# Mutating an antibody Fv against a YlbF family regulator

The target is a YlbF family regulator from Nitriliruptor sp.

Target sequence: MAATTLETSADHLALQLAYEPAVIELREARAALDSDTEARSLVERYQQTHLELATKQRAGDVLTDEQISVFQGLQASIQSHPTIRRLVEAEQDATAMLTAVAAEIDEHAGIDFTRLAARGGC

Starting Fv, numbered sequentially along each chain: VH: EVQLQQPGPVLVKPGPSVKISCKASGFTFTRSLMHWVKQSHGKSLEWIGLVNPSNGKTYYNQQFKGKATLTVDTSSSTAYMDLNSLTSEDSAVYYCTRSDWISMLLDVWGTGTTVTVSS VL: QIVLTQSPALMAASPGEKVTITCSVSSSGYLGMLHWYQQKSETSPKPWIYGTSNLESGVPVRFSGSGSGTSYSLTISSMEAEDAATYYCQQNYGYLLTFGGGTKLEIK

Computed backbone of the complex, before any changes:
């Protein structure tokens, strides 16, 4: 294919990315979490408990073995939840692919594409 | 004063093992987690693993399983890391550091032990 | 294993310049906290920012941290010579920790 304008090349990349299995799975995993009320509630409880206990510990409080055990149970529940695991794995796969793409751009263009193009979280 | 004391530089040949100590003082040893971190010259930090002094349980970075063994001696408030089968790739500064149980912030660091594996 | 990708790996800034360093997490931050460390030549790393945005004692207020999910940043509102150092992000996934590759910040 003959060389095209920069905008046309970017459109081709975007189309390829939209059809990549990793990108499709990421979208589906996000949608699954959005519709899983139990998973979202678990994430919220974990985040709230994590912040509360970390704040107490940084303030000098000695946490009890029971408080630590409760937190560990929430952490284990998060790590084993099917909907949450699906999203974590999908994010890891998509990140690995996108990182490889960005590295190819950086190498061939001689720029720090990731930094120059960075946007806040998704 | 909260401190983690490590030995000075160590020069070793490839093949054998080396054991690095980390003496804790100024805090309750059994209520913290003890971690080890590798830093090759001019390179990034690599987390090796941790040990819980209260029960000896360990968690390892998968890349260091089989390479590093973490232990503690609660009677002397000392953590140990044993590196086996030394190669030149093991040449680095090794830090011990501690964290709490929840945030996992590495808030106190030893001064580091430089291990040089000469060919 | 959770991967932290810092960007840029190396940068320089003039005094007074705003500096932003990023840390991307390969999976969301649902499972742990994100921390920043400062390391100067020949010294041990020092905790700098904990829990995304909380400055450690003694850290100048020109430093700030922000982020959520998979995207985090450390910002220096106005670069000073003493800020030249390497900065590392670190997260935990349960009892497993990882560091970012580091960002070496130099003064112009």
């Amino acid at each position: 294919m003959a060389a095209t304008t920069l905008e046309t090349s970017a459109d081709h990349l975007a189309l390829q990315l939209a059809y990549e299995p990793a990108v499709i799975e990421l979208r589906e995993a996000r949608a699954a979490l959005d519709s899983d009320t139990e998973a979202r509630s678990l994430v919220e409880r974990y985040q709230q408990t994590h912040l509360e206990l970390a704040t107490k510990q940084r303030a000098g409080d000695v946490l009890t073995d029971e408080q630590i055990s409760v937190f560990q149970g929430l952490q284990a529940s998060i790590q084993s939840h099917p909907t949450i695991r699906r999203l974590v794995e999908a994010e890891q796969d998509a990140t690995a692919m996108l990182t490889a793409v960005a590295a190819e751009i950086d190498e061939h263009a001689g720029i720090d594409f990731t930094r120059l193009a960075a946007r806040g979280g998704c | 004063e909260v401190q983690l004391q490590q030995p000075g530089p160590v020069l070793v040949k490839p093949g054998p093992s080396v054991k690095i100590s980390c003496k804790a003082s100024g805090f309750t040893f059994t209520r913290s987690l003890m971690h080890w971190v590798k830093q090759s010259h001019g390179k990034s930090l690599e987390w090796i693993g941790l040990v819980n002094p209260s029960n000896g349980k360990t968690y390892y970075n998968q890349q260091f399983k089989g390479k590093a063994t973490l232990t503690v001696d609660t009677s002397s408030s000392t953590a140990y890391m044993d590196l086996n089968s030394l190669t030149s790739e093991d040449s680095a500064v090794y830090y011990c550091t501690r964290s709490d149980w929840i945030s996992m912030l590495l808030d106190v660091w030893g001064t580091g032990t430089t291990v040089t594996v000469s060919s | 294993q959770i991967v932290l990708t810092q960007s840029p790996a190396l940068m320089a800034a003039s005094p007074g310049e705003k500096v932003t360093i990023t840390c991307s997490v390969s999976s969301s931050g649902y499972l742990g906290m994100l921390h920043w460390y400062q390391q100067k030549s020949e010294t041990s790393p020092k905790p700098w920012i904990y829990g995304t945005s909380n400055l450690e004692s003694g850290v100048p207020v020109r430093f700030s941290g922000s982020g959520s999910g998979t995207s985090y940043s450390l910002t220096i509102s106005s670069m000073e010579a003493e800020d030249a150092a390497t900065y590392y992000c670190q997260q935990n996934y349960g009892y497993l920790l990882t560091f970012g590759g580091g960002t070496k910040l130099e003064i112009k």

All structures and binding effects here are computed predictions, not experimental measurements.

## The light-chain loops and heavy-chain CDR-H3

Light-chain Y95L reduces predicted binding relative to the starting design, which remains the reference. The tyrosine, in CDR-L3, hydrogen bonds to target Q72, something a leucine side chain cannot do. The mutant cannot be placed reliably on the target, so its contacts are uncertain.

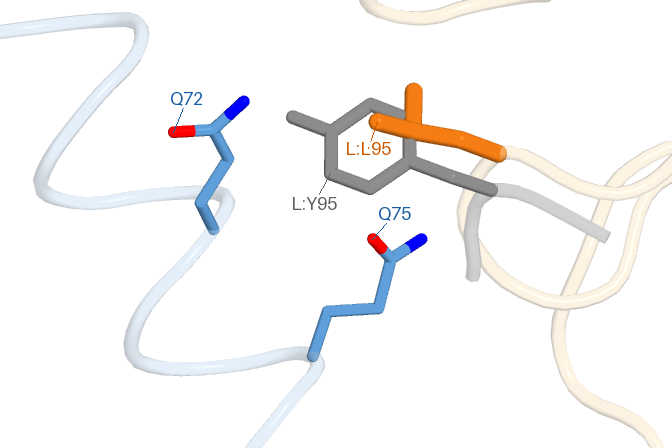
Light-chain Y95L near target Q72 and Q75, with the old side chain gray, the new one orange and target residues blue. Each close-up shows one of several predicted models, with close polar atoms joined by dashes; the discussion ignores those that don't recur across predictions.

Heavy-chain W101Y with light-chain Y30L comes out ahead in the prediction and becomes the reference. In CDR-H3, the tryptophan rests against target I68, whereas the tyrosine only grazes that area. In CDR-L1, leucine keeps target V43 but gives up target L33 and L87. The gain may lie elsewhere, as heavy-chain I102 and L105 now reach target Q57 and R58, respectively. Neither mutation can be credited alone.

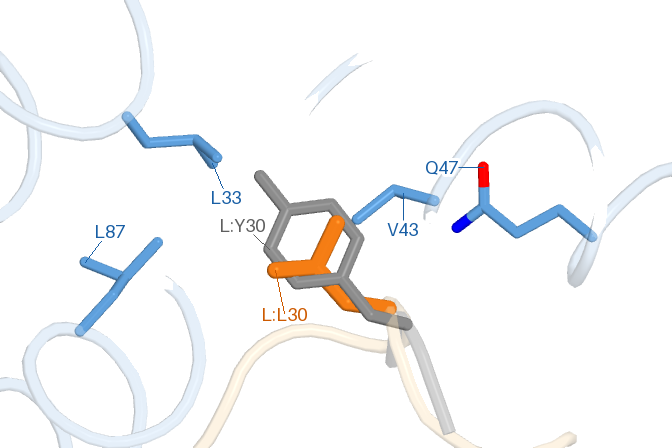
Light-chain Y30L beside target L33, V43, Q47 and L87.

With light-chain L31F and L96H, predicted binding is essentially unchanged, and the reference stays. Phenylalanine adds target I84 to leucine's hydrophobic contacts with I78 and V88, but the backbone hydrogen bond to target Y46 disappears, perhaps offsetting this. Neither residue at light-chain 96 engages the target consistently.

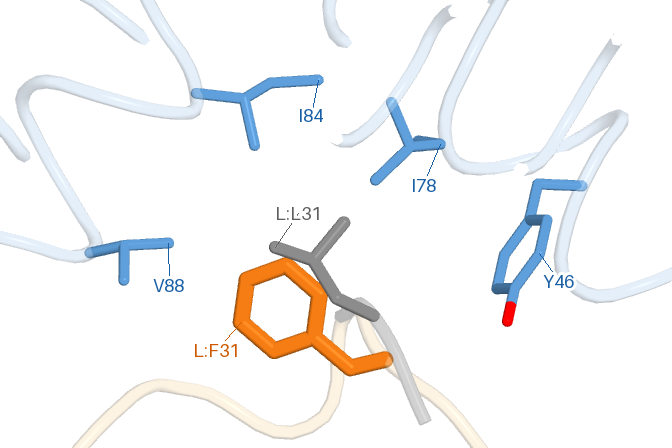
Light-chain L31F among target Y46, I78, I84 and V88.

Light-chain Y95L, now on the updated reference, is inferior by the score and is dropped. The hydrogen bond to target Q72 goes, leucine merely brushes target Q79, and the binder shifts. Tyrosine's reach and polar tip seem to help position this loop.

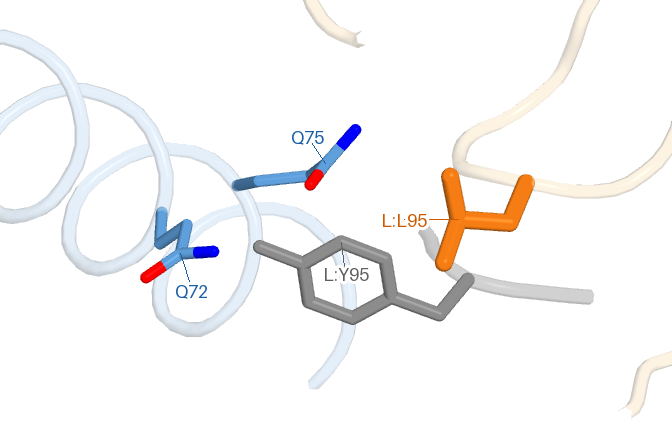
Light-chain Y95L near target Q72 and Q75.

Predicted affinity rises with light-chain G32P and N54Y, and both are carried forward. Glycine only skims target Y46 and H50, while proline sits against H50 and may stiffen CDR-L1. In CDR-L2, the tyrosine lightly touches target R58, where asparagine had no lasting contact. The binder moves: light-chain Y50 and Y93 gain hydrogen bonds to the backbone of target A54 and I78, respectively, while heavy-chain D107 loses its salt bridge with target R58.

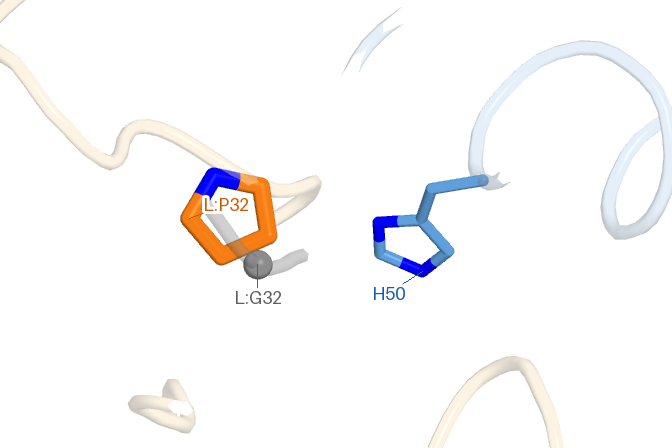
Light-chain G32P at target H50, with the old binder laid onto the new pose.

Light-chain L30I with L96M scores about level with the reference and is not kept. Isoleucine trades leucine's contacts with target V43 and I84 for a backbone hydrogen bond to target Q47. Methionine meets target Q79 more loosely than leucine does. These conservative swaps appear to be tolerated together.

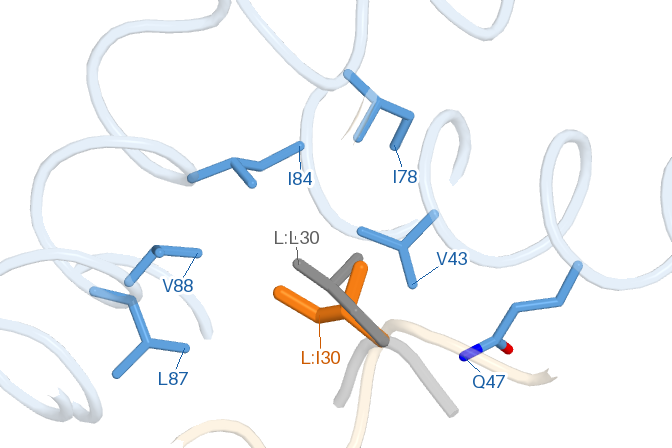
Light-chain L30I near target V43, Q47, I84 and V88.

## The surface around target Q57 and Q72

Heavy-chain L33Y improves predicted binding and gives the new reference. Leucine at this CDR-H1 position makes no stable contact, but the longer tyrosine hydrogen bonds to target Q72, whose amide is a natural partner for a hydroxyl. Heavy-chain D100 also gains a hydrogen bond to target Q57, and light-chain P32 extends its contacts to target Q47 and L51. This single mutation accounts for the gain, possibly in part by settling the wider interface.

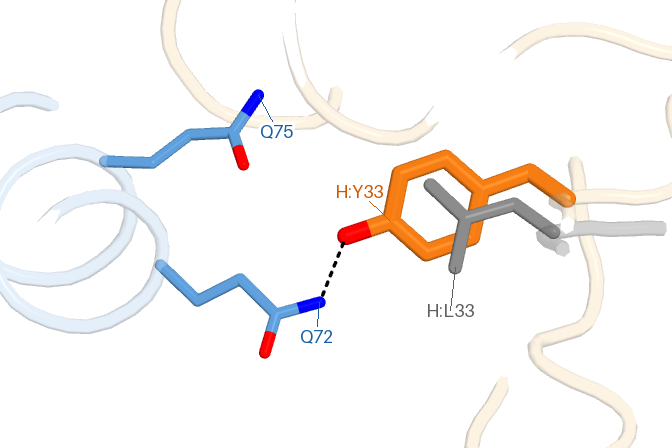
Heavy-chain L33Y beside target Q72 and Q75.

Heavy-chain Y101N with light-chain S27Q falls far behind in the prediction and is discarded. Asparagine abandons the tyrosine's contact with target I68 and hydrogen bonds to target Q57, while heavy-chain D100 loses its own bond there. Glutamine lies against target E91 without serine's hydrogen bond. Either loss could be responsible.

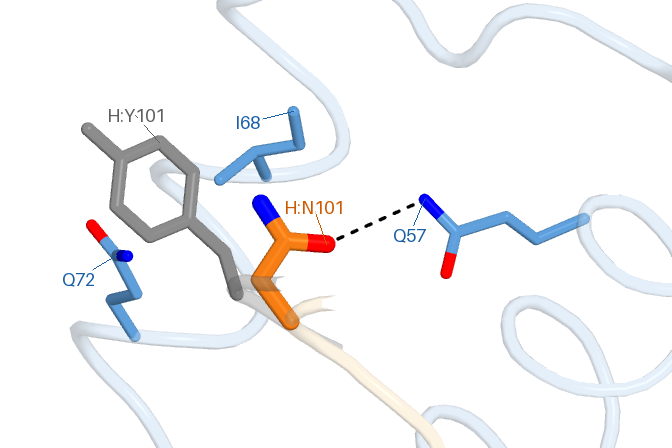
Heavy-chain Y101N near target Q57, I68 and Q72.

## CDR-L3 and its neighbors

For light-chain L30H and Y95R, predicted affinity falls, so the reference holds. Histidine contacts target V88 in place of V43 and loses the backbone bond to target Q47. By now light-chain Y95 lies along target Q75 and A76, bonding to the backbone of target Q72 and, through its own backbone, to Q79. Arginine only skirts these residues, so a flexible charged chain seems a poor substitute for the ring.

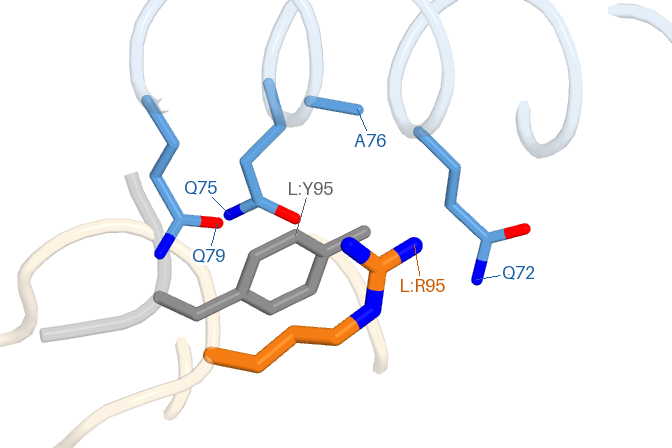
Light-chain Y95R along target Q72, Q75, A76 and Q79.

The mutant with heavy-chain Y101M and light-chain Y93S is inferior by the score and is set aside. Methionine preserves the contact with target I68. Light-chain Y93 hydrogen bonds to the backbone of target I78 and Q79 and nestles against I78, I84 and V88, and serine is too short to do the same. That loss is the likelier cause, though it is not isolated.

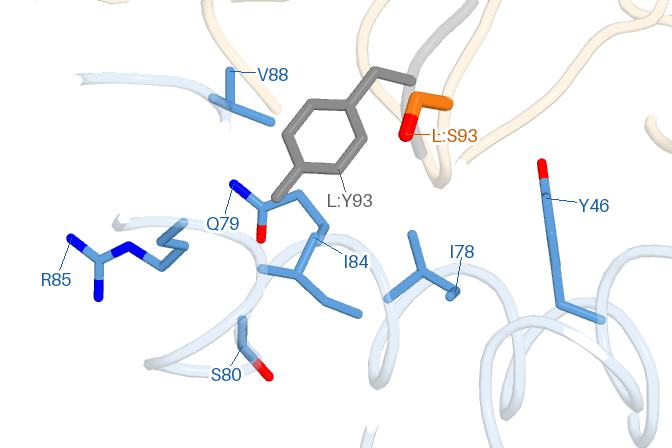
Light-chain Y93S near target I78, Q79, I84 and V88.

Combining heavy-chain N52R and light-chain Y95S reduces predicted binding, and neither is retained. In CDR-H2, arginine forms a hydrogen bond to target Q72, which asparagine hardly reaches. Serine, however, keeps only faint contact with target Q75 and Q79. A hydroxyl without the ring apparently cannot replace light-chain Y95.

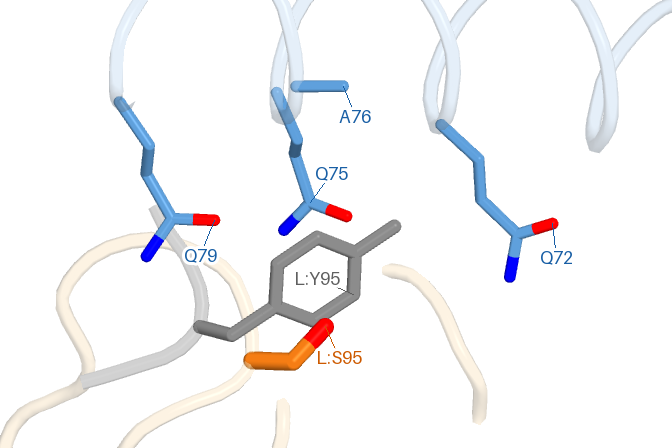
Light-chain Y95S along target Q72, Q75, A76 and Q79.

## CDR-L1, CDR-L2 and the heavy-chain loops

Light-chain P32G with E56D comes out behind in the prediction, leaving the reference in place. Glycine surrenders proline's close fit against target Q47, H50 and L51, and the binder shifts. Aspartate keeps glutamate's salt bridge with target R58, which points to the missing proline as the more probable cause.

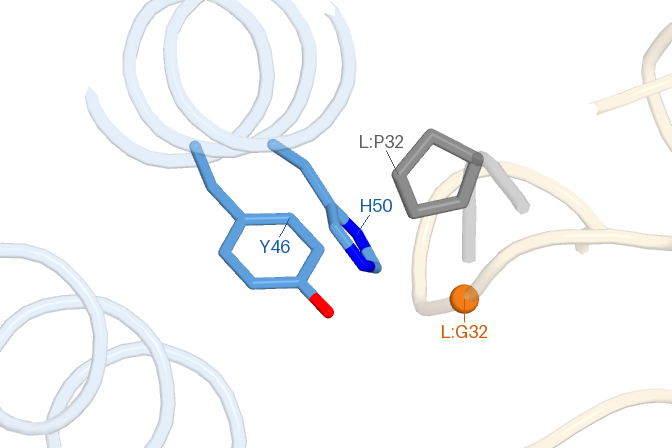
Light-chain P32G near target Y46 and H50, with the old binder laid onto the new pose.

Predicted affinity falls sharply with heavy-chain Y33F and light-chain G29D, which are not adopted. Phenylalanine lacks the hydroxyl and loses the hydrogen bond to target Q72. Aspartate keeps glycine's backbone bond to target Q47, although its bulk and charge may carry a cost that the contacts do not show.

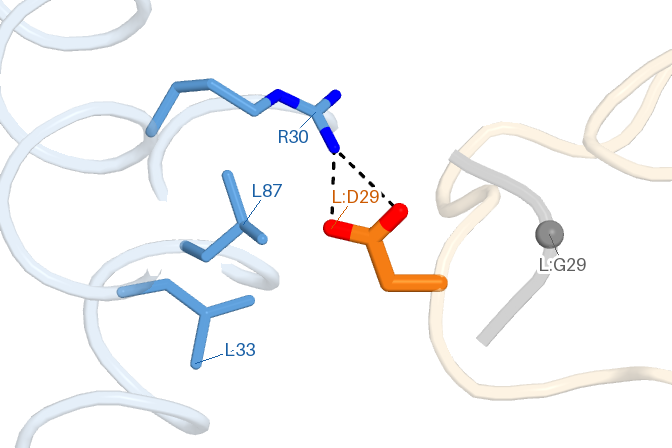
Light-chain G29D near target R30, L33 and L87.

Heavy-chain Y33A alone is far inferior by the score, so the tyrosine stays. Alanine cannot reach target Q72, and the bond from heavy-chain D100 to target Q57 also disappears. New hydrogen bonds from heavy-chain R31 to target L63 and light-chain L55 to target R58 do not compensate.

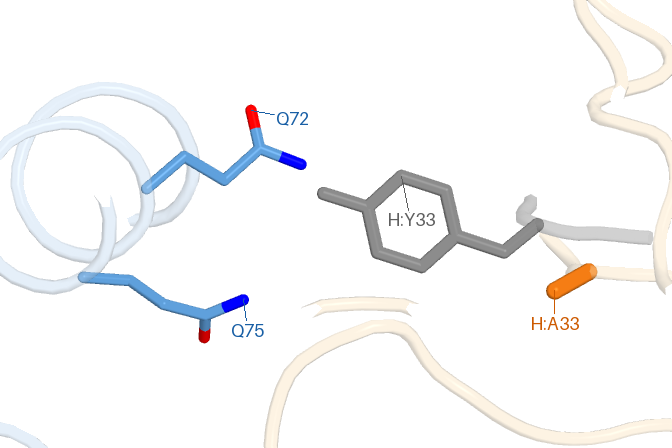
Heavy-chain Y33A beside target Q72 and Q75.

With heavy-chain Y33F and D100R, predicted binding is greatly reduced, and the reference is retained. Phenylalanine again makes only glancing contact with target Q72. Arginine lies against target Q57 without aspartate's hydrogen bond, and its positive charge may be unwelcome near target R58. Both phenylalanine mutants suggest that the hydroxyl matters, though each carries a second mutation.

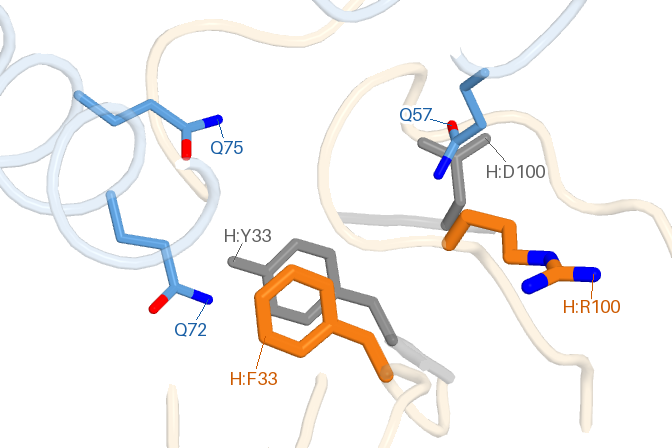
Heavy-chain D100R and Y33F near target Q57, Q72 and Q75.

Heavy-chain S103E with light-chain N92S leaves predicted binding about the same and is not carried forward. Where heavy-chain S103 is peripheral, glutamate contacts target A54 and forms a salt bridge with R58. Light-chain 92 stays marginal with either residue. Light-chain P32 loses target Q47 and L51, which may cancel the benefit.

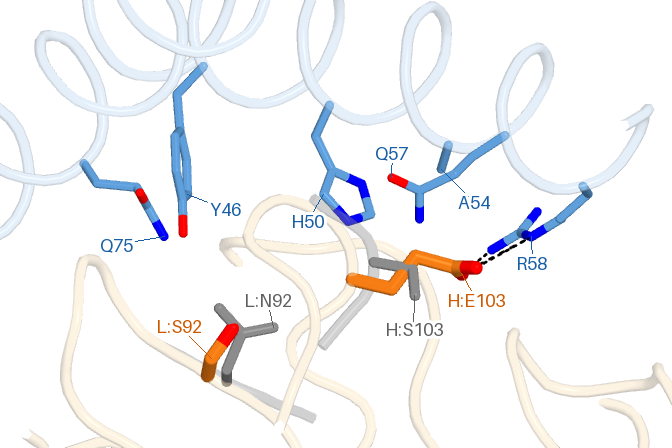
Heavy-chain S103E and light-chain N92S near target Y46, H50, A54 and R58.

## What the predictions favor

The best design carries heavy-chain L33Y and W101Y with light-chain Y30L, G32P and N54Y. Its predicted binding is far better than that of the starting design, and its modelled interface is moderately confident.

Final design: VH: EVQLQQPGPVLVKPGPSVKISCKASGFTFTRSYMHWVKQSHGKSLEWIGLVNPSNGKTYYNQQFKGKATLTVDTSSSTAYMDLNSLTSEDSAVYYCTRSDYISMLLDVWGTGTTVTVSS VL: QIVLTQSPALMAASPGEKVTITCSVSSSGLLPMLHWYQQKSETSPKPWIYGTSYLESGVPVRFSGSGSGTSYSLTISSMEAEDAATYYCQQNYGYLLTFGGGTKLEIK

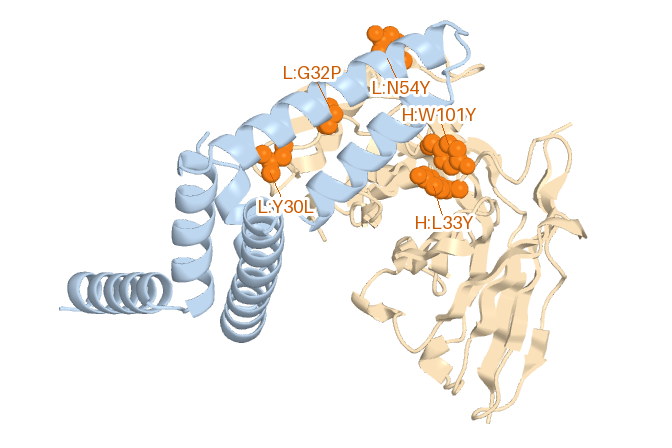
The final complex, with the target pale blue, the binder pale orange and side chains that differ from the start as orange spheres.

On this largely helical surface, the predictions favor tyrosines that combine reach with hydrogen bonding. The clearest cases are heavy-chain Y33 at target Q72 and light-chain Y95 along target Q72, Q75, A76 and Q79. Light-chain Y93, covering target I78, I84 and V88, has support from a paired mutant only.

Nonpolar contacts appear to suit the neighboring surface: light-chain P32 at target H50 and L51, light-chain L30 at target V43, and the ring of heavy-chain Y101 at target I68. Heavy-chain I102, never mutated, lies against target L53, A54, L63 and F71. Polar support comes from heavy-chain D100 at target Q57, light-chain S27 at target E91, and an acidic residue at light-chain 56 facing target R58.

The predictions argue against shrinking the key tyrosines and, less directly, against removing the hydroxyl of heavy-chain Y33, returning light-chain P32 to glycine, or placing arginine at light-chain 95 or heavy-chain 100. An added hydrogen bond or salt bridge tends to bring no predicted gain when established contacts are lost along with it.